Designing a minibinder against an HTH arsR-type domain-containing protein from Methanosarcinales

Target sequence: MCESETIEMILKNLTEMNEKLDKLIQLKTDINEKSNSEKVSLDVMTLISLPDHLRTTAATLFELGTATADSVAEVTQKERAVESNYLNQLVRMGHVRKQRTGRKVYFSIREN

Starting binder sequence: SSAELRARVEALAREAGFEDEELSEQLIKDAYAIAALSGDEERTLLAASLAIQEIVADPKGVTEGDVTDVFVDHFNNL

In silico complex, binder last:
Amino acid sequence: MCESETIEMILKNLTEMNEKLDKLIQLKTDINEKSNSEKVSLDVMTLISLPDHLRTTAATLFELGTATADSVAEVTQKERAVESNYLNQLVRMGHVRKQRTGRKVYFSIREN
Amino acid sequence: SSAELRARVEALAREAGFEDEELSEQLIKDAYAIAALSGDEERTLLAASLAIQEIVADPKGVTEGDVTDVFVDHFNNL
Repeated sequence: MCESETIEMILKNLTEMNEKLDKLIQLKTDINEKSNSEKVSLDVMTLISLPDHLRTTAATLFELGTATADSVAEVTQKERAVESNYLNQLVRMGHVRKQRTGRKVYFSIREN
Repeated sequence: SSAELRARVEALAREAGFEDEELSEQLIKDAYAIAALSGDEERTLLAASLAIQEIVADPKGVTEGDVTDVFVDHFNNL
């Protein structure tokens, strides 16, 4: 099969990604301007700036809400310690909140 | 090396009286992962030592997940 089918699919996917990014950017702007509602959201500009491995961890945590490193690792299929380390990096960067209750450590996307 | 890291963690565990084989193996697995990610074997070993001492001080109900959480928390606070 020819290269043009592959290129056409890539162009279509890029167009769809641009449209989704535009919607997310507008949504962020609207939230900042008017909303007092819950601000538990994952900033698109943050996601774009993250290394791929941290982006995956952050997106997974967002889907789970509040989660342990073990729960994140089960979804990503990476080592528990690896995901725990990534989550703690995200905490240091200011993107993730950590709460320790006894020995249990829970993570969630940081509220603005 | 991997064999050296295991031997050093096992020595720390023996010195502290950290006797649970399953938890010790989890700690060694976690130490391998963190040493590889960070490139910092000595920081890894210090965090392992701190985790061992915290767990030995109150060993009841500790899970493998707790071992990982305690170890990585210490690593990141150094």

All structures here are computed rather than measured, so every effect on binding should be read as a prediction.

1. Binder Ser24 to Ala and Ala33 to Tyr, both in helix 2, bring a large predicted gain over the starting design. Position 24 has no lasting contact with the target in either form. Ala33 only grazes target Ala81 and Val82, whereas Tyr33 lies against target Glu79 and Val82. The ring probably covers surface that a methyl group cannot reach, although the substitutions are not tested separately. Elsewhere, binder Asp66 gains a salt bridge to target Arg103, and binder Val72 leaves target Asn85. This variant becomes the incumbent.

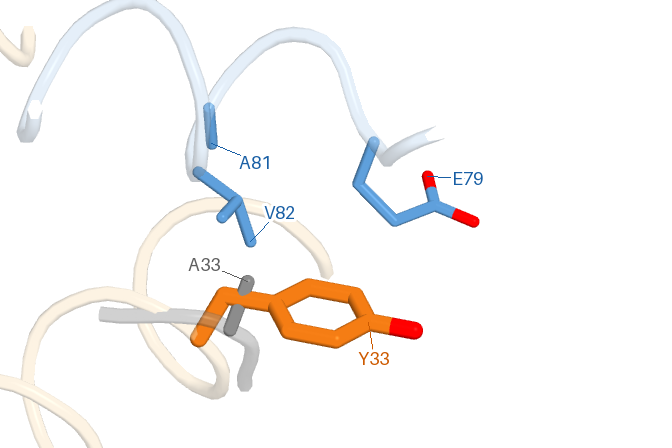
Ala33 to Tyr beside target Glu79, Ala81 and Val82, with the old side chain gray, the new one orange and target residues blue. These views use one predicted model apiece and draw its polar contacts as dashes; some don't hold up in repeat predictions, and the text doesn't count them.

2. With binder Val62 to Asn and Asp69 to Gln, the design is far less likely to bind, by the model. In the incumbent, loop residue Val62 rests against target Arg103, while Asp69 in helix 4 touches target Val105 and hydrogen-bonds to its backbone. The variant cannot be placed reliably on the target, so its new contacts are unknown. Losing a nonpolar contact or disturbing the hydrogen bond could each be responsible.

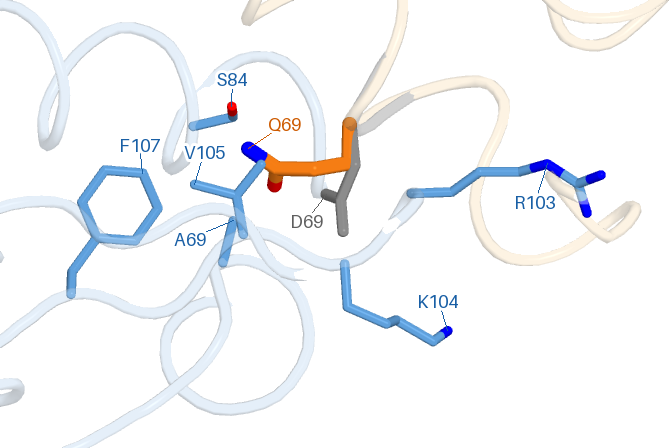
Asp69 to Gln, overlaid on the incumbent's pose, near target Ala69, Ser84, Arg103, Lys104, Val105 and Phe107.

3. Binder Leu37 to Phe together with Val62 to Ile is predicted to be very harmful. Leu37, in helix 2, sits against target Val82 and Asn85, and Val62 against target Arg103. Both replacements stay hydrophobic but add bulk, and no dependable binding arrangement emerges. One or both sites may have little room to spare.

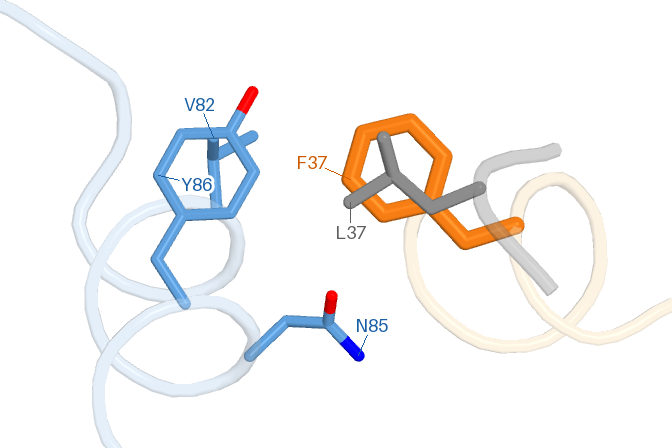
Leu37 to Phe near target Val82, Asn85 and Tyr86.

4. Predicted affinity is lower after binder Tyr33 to Glu and Asp73 to Met. Glu33 still touches target Glu79, but now brings like charges together and gives up target Val82. In helix 4, Met73 keeps contact with target Arg100 but cannot form the salt bridges that Asp73 makes to it and to target Lys98. Binder Asp66 also loses its salt bridge to target Arg103, and binder Asp69 its hydrogen bond to target Val105. Poorer charge matching at both substituted sites is a plausible cause.

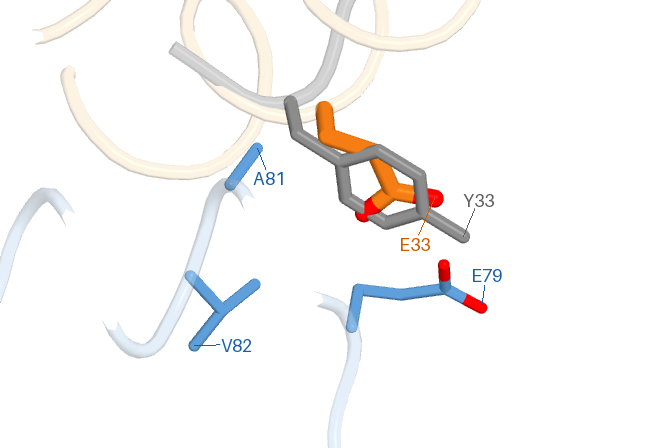
Tyr33 to Glu near target Glu79, Ala81 and Val82.

5. Binder Tyr33 to Ala with Ile34 to Ser gives a large predicted loss. These helix 2 neighbors together cover target Glu79, Ala81, Val82 and Asn85, and with both shortened the model finds no trustworthy complex. The starting design forms an interface with Ala33, which suggests that replacing the hydrophobic Ile34 with a small polar residue adds to the damage.

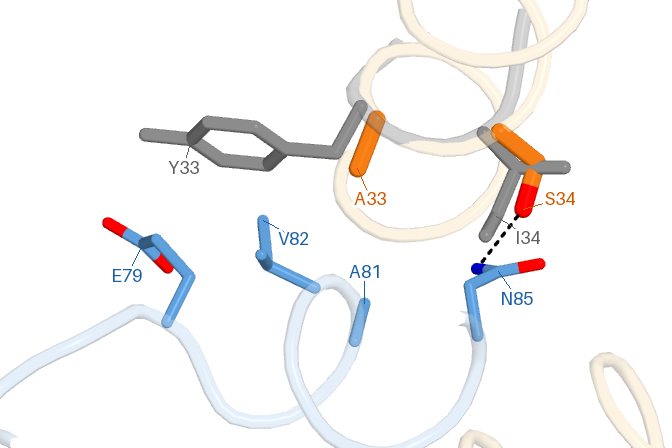
Tyr33 to Ala and Ile34 to Ser near target Glu79, Ala81, Val82 and Asn85.

6. On its own, binder Asp69 to Ile is expected to hurt badly. Aspartate here accepts a hydrogen bond from the backbone of target Val105, in a strand. Isoleucine has no side-chain atom that can do this, and the variant's position on the target becomes uncertain. A hydrophobic neighbor might seem suitable for a valine, but the polar backbone appears to matter more.

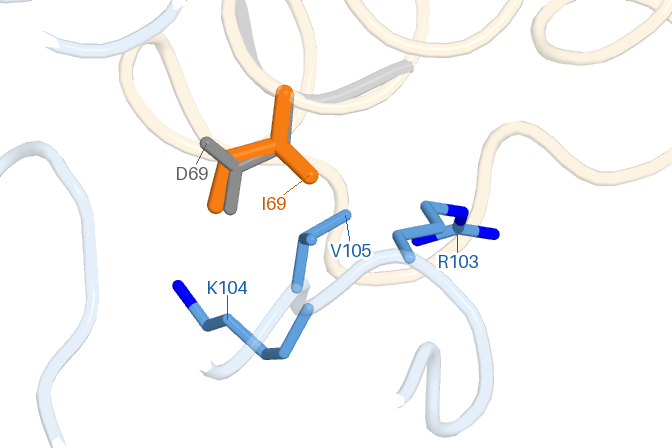
Asp69 to Ile, overlaid on the incumbent's pose, near target Arg103, Lys104 and Val105.

7. Binder Glu22 to Lys is predicted to be harmless, but no improvement. Neither side chain at this helix 2 position makes a persistent contact with the target, which probably explains why even a charge reversal matters so little. The incumbent keeps Glu22.

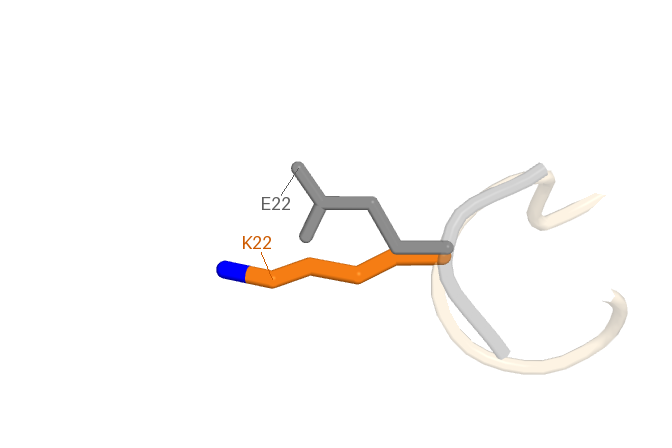
Glu22 to Lys, with no target residue close enough to be drawn.

8. Binder Lys29 to His and Asp30 to Val leave predicted affinity much lower. In the incumbent's helix 2, Lys29 forms a salt bridge with target Glu79 and Asp30 lies against target Ala81. The variant yields no reliable complex to inspect. Histidine is shorter than lysine and mostly uncharged, so it probably forfeits the salt bridge, while valine is less favorable in a helix. Their shares of the loss cannot be separated.

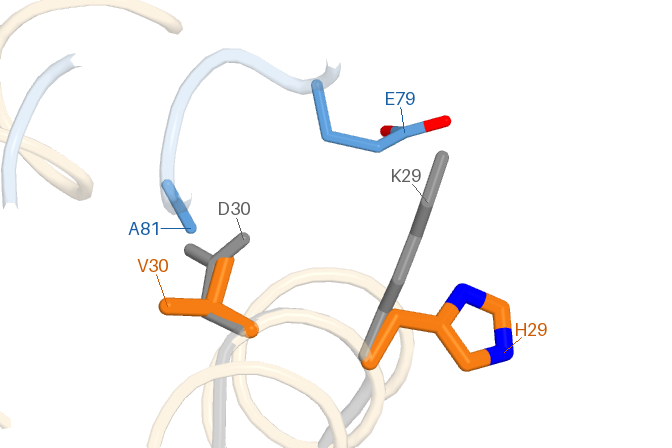
Lys29 to His and Asp30 to Val, overlaid on the incumbent's pose, near target Glu79 and Ala81.

9. Combining binder Asp66 to Trp with Asp69 to Met makes binding far less likely, by the model, which no longer settles on a placement. Asp66, in helix 4, pairs with the positive charges of target Arg103 and Lys104, and Asp69 holds the backbone of target Val105. Large, uncharged side chains seem a poor match for this basic patch. Given variant 6, losing Asp69 might be enough by itself.

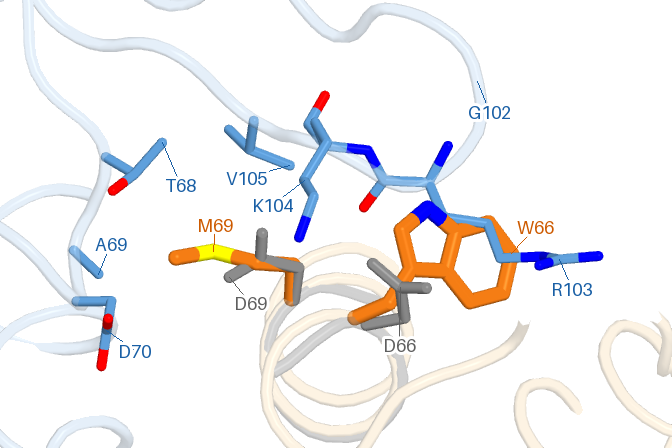
Asp66 to Trp and Asp69 to Met, overlaid on the incumbent's pose, near target residues including Ala69, Arg103, Lys104 and Val105.

10. A large predicted loss follows binder Asp66 to Ser and Asp73 to Ser. Between them, these helix 4 aspartates form salt bridges with target Lys98, Arg100, Arg103 and Lys104. Serine is polar, but short and neutral, and the resulting complex is too uncertain to interpret. Polarity alone seems insufficient for at least one of these positions.

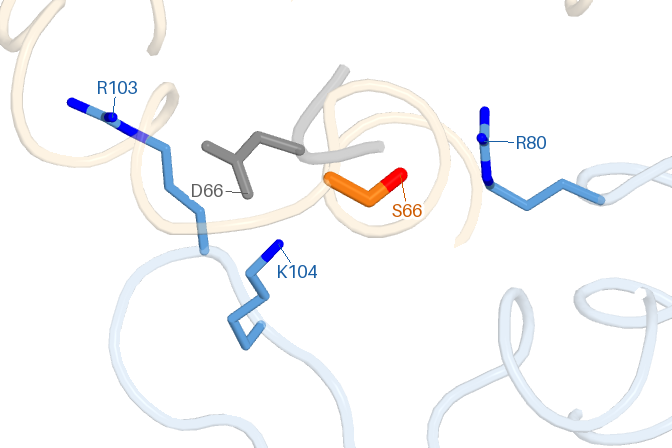
Asp66 to Ser, overlaid on the incumbent's pose, near target Arg80, Arg103 and Lys104.

11. Binder Tyr33 to Phe and Leu37 to Ile are together expected to hurt greatly. Both originals touch target Val82, with Tyr33 also reaching target Glu79 and Leu37 target Asn85. The substitutions only remove a hydroxyl and move a branch point, yet the model cannot dock the variant convincingly. The fit here may depend on exact shape, though the contacts do not reveal which change matters.

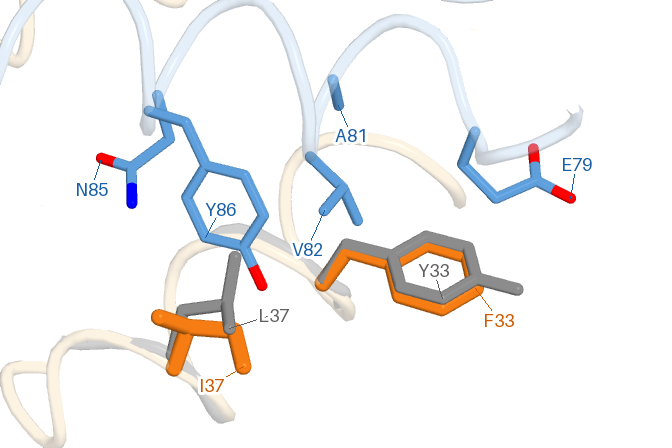
Tyr33 to Phe and Leu37 to Ile, overlaid on the incumbent's pose, near target Glu79, Ala81, Val82, Asn85 and Tyr86.

12. Binder Asp66 to Glu, alone, is predicted to be very helpful. Asp66 forms salt bridges with target Arg103 and Lys104, whereas Glu66 lies against both residues without those bridges. The contacts therefore do not readily explain the gain. Glutamate keeps the negative charge, reaches farther and suits a helix better than aspartate, any of which may contribute. This variant is the new incumbent.

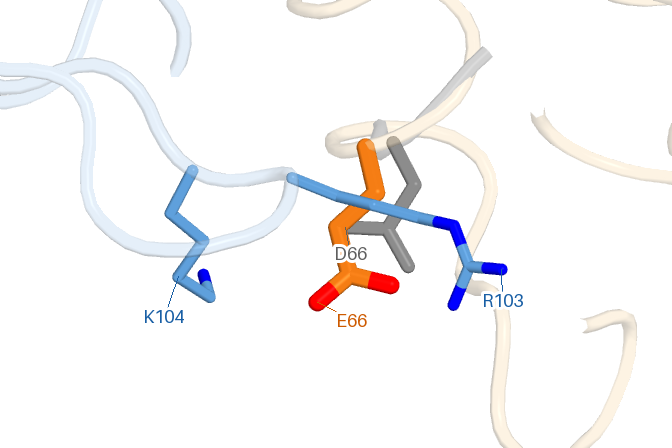
Asp66 to Glu beside target Arg103 and Lys104.

13. Predicted affinity is far lower with binder Asp58 to Trp. From the loop before helix 4, Asp58 holds target Arg103 through a salt bridge and a backbone hydrogen bond. Trp58 merely leans against that arginine, and the backbone bond passes to binder Pro59. Binder Asp69 gains a salt bridge to target Arg80, but binder Gln26, Val62 and Glu66 lose contacts with target Arg80, Arg103 and Lys104, respectively. The bulky ring seems both to remove a useful charge pair and to shift the interface.

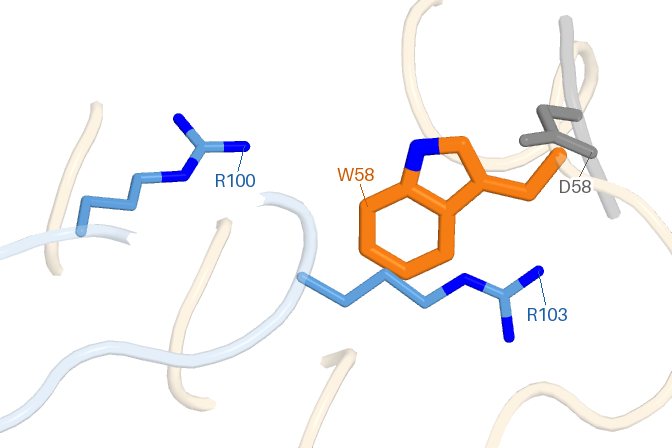
Asp58 to Trp near target Arg100 and Arg103.

14. Binder Arg14 to Lys with Glu64 to Pro is predicted to be harmful. Position 14, in helix 1, has no steady partner on the target, and position 64, in helix 4, only brushes target Arg80 before and after. The contacts offer no clear explanation. Proline may constrain the start of the helix, or a negative charge near the arginine may be missed.

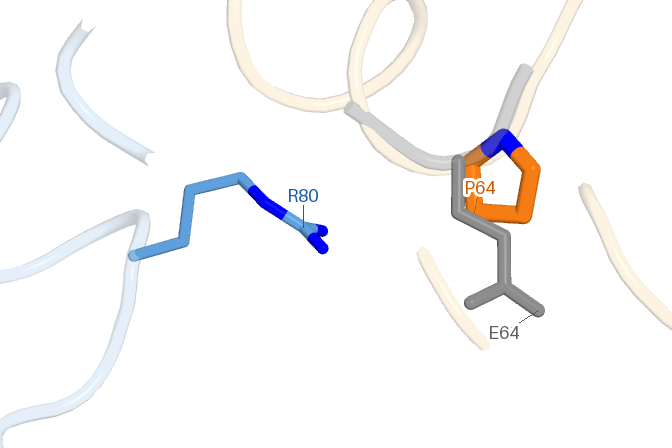
Glu64 to Pro near target Arg80.

15. Binder Arg14 to Lys, now paired with Gln26 to Glu, makes the design more likely to bind, by the model. Lys14 again stays clear of the target. In helix 2, the hydrogen bond from Gln26 to target Arg80 becomes a salt bridge with Glu26, which adds charge at nearly the same size. That is the likelier source of the gain, although neither substitution is tested alone. Both enter the incumbent.

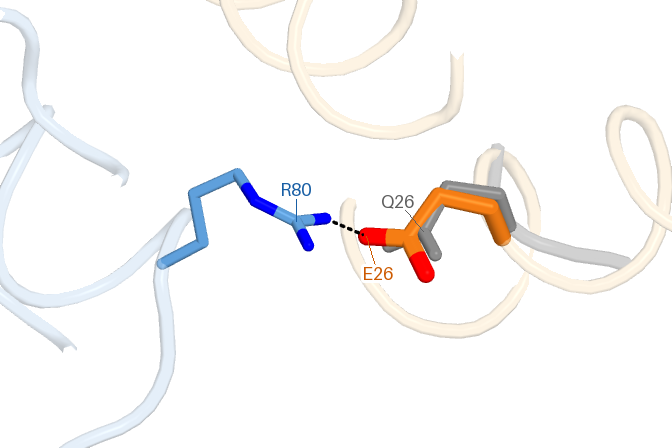
Gln26 to Glu beside target Arg80.

16. Binder Leu37 to Lys and Glu54 to Arg are expected to hurt severely, and no credible complex is obtained. Lys37 puts a charge where leucine meets target Val82 and Asn85. In helix 3, Glu54 forms a salt bridge with target Arg100, so an arginine there would face its own charge. Either mismatch could account for the result.

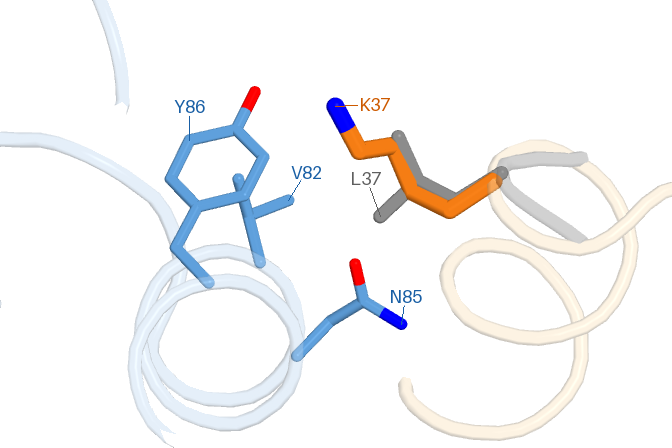
Leu37 to Lys, overlaid on the incumbent's pose, near target Val82, Asn85 and Tyr86.

17. Shortening binder Glu54 to Asp and Ile55 to Val, both in helix 3, produces a large predicted loss. The model is unsure where this variant sits. Asp54 keeps the charge but may fall short of target Arg100. Ile55 has no regular contact with the target, so any effect of valine probably acts through the binder's own fold.

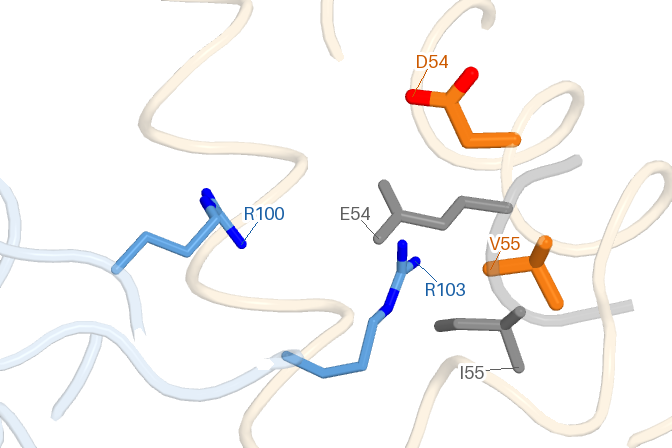
Glu54 to Asp and Ile55 to Val near target Arg100 and Arg103.

18. Binder Val72 to His leaves predicted affinity about the same. This helix 4 valine touches target Ser84, and histidine adds a hydrogen bond to it and a contact with target Ala81. Binder Asp30 gains a salt bridge to target Arg80, but binder Lys29 approaches that same positive charge. Binder Tyr33 trades target Val82 for Ala81, while binder Asp58 loses its salt bridge to target Arg103 and binder Val62 its contact there. These changes may cancel, and the incumbent retains Val72.

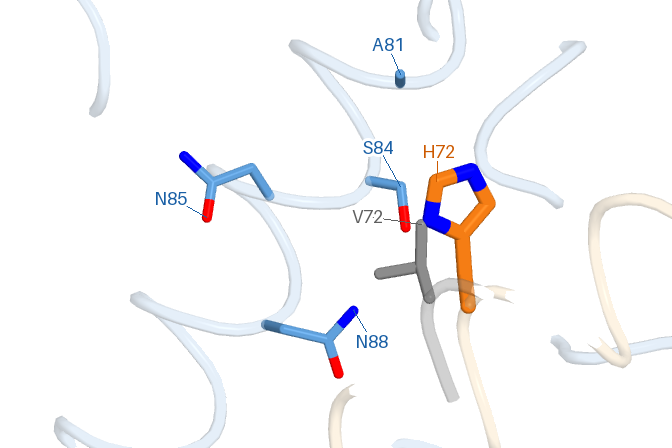
Val72 to His near target Ala81, Ser84, Asn85 and Asn88.

19. Lengthening binder Asp58 to Glu and Asp69 to Glu results in a predicted loss. Glu58 keeps the backbone hydrogen bond with target Arg103 but loses the salt bridge. Glu69 still touches target Val105, but leaves target Lys104 and hydrogen-bonds to target Ser84 and the backbone of target Ala69 instead of the Val105 backbone. Binder Glu66 gains a salt bridge to target Lys104, which does not make up the difference. At one or both sites, aspartate's shorter reach seems to place the charge better.

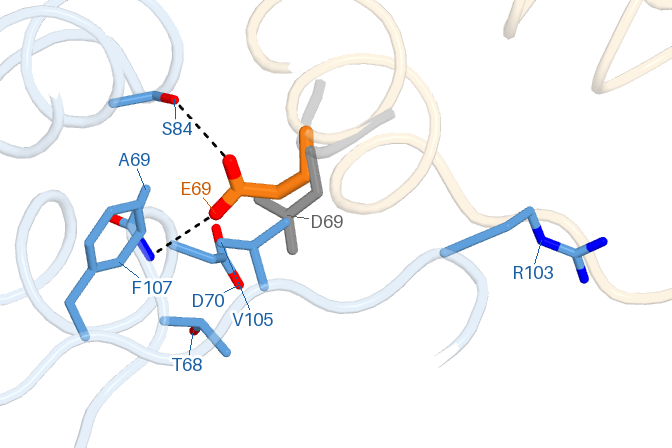
Asp69 to Glu near target residues including Ala69, Ser84, Arg103 and Val105.

The best design overall is variant 15, which carries Arg14 to Lys, Ser24 to Ala, Gln26 to Glu, Ala33 to Tyr and Asp66 to Glu. Its interface is modeled with confidence, and its predicted affinity is far higher than that of the starting design.

Final binder sequence: SSAELRARVEALAKEAGFEDEELAEELIKDAYYIAALSGDEERTLLAASLAIQEIVADPKGVTEGEVTDVFVDHFNNL

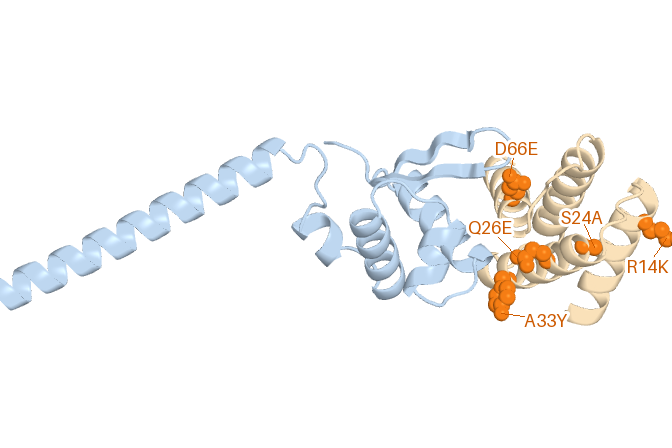
The whole final complex, with the target pale blue, the binder pale orange and the side chains that differ from the start shown as orange spheres.

Against the target's basic strands and loop, the predictions favor acidic binder side chains of particular lengths. Glu54 pairs with target Arg100, Asp58 with target Arg103, and Asp73 with target Lys98 and Arg100. Glu66 lies along target Arg103 and Lys104, and Asp69 hydrogen-bonds to the backbone of target Val105. Single substitutions give the firmest evidence, favoring Glu over Asp at 66, Asp over Trp at 58 and Asp over Ile at 69. Binder Val62 and Val70 supply compact nonpolar contacts beside target Arg103.

Against the target helix that begins near Arg80, the predictions favor closely fitting, largely hydrophobic side chains: binder Tyr33, Ile34 and Leu37 over target Ala81, Val82 and Asn85. Complementary charges border this patch, with binder Glu26 facing target Arg80 and binder Lys29 facing target Glu79. Binder Asp30, Thr68 and Asn76 add contacts along the same helix, and position 72 accepts either Val or His.

The predictions argue against neutralizing or reversing the interface's acidic residues, placing an acid beside target Glu79, or changing the size, branching or polarity of the hydrophobic patch, although most of this evidence comes from paired substitutions. Even an apparently conservative exchange at this interface can bring a large predicted change in binding.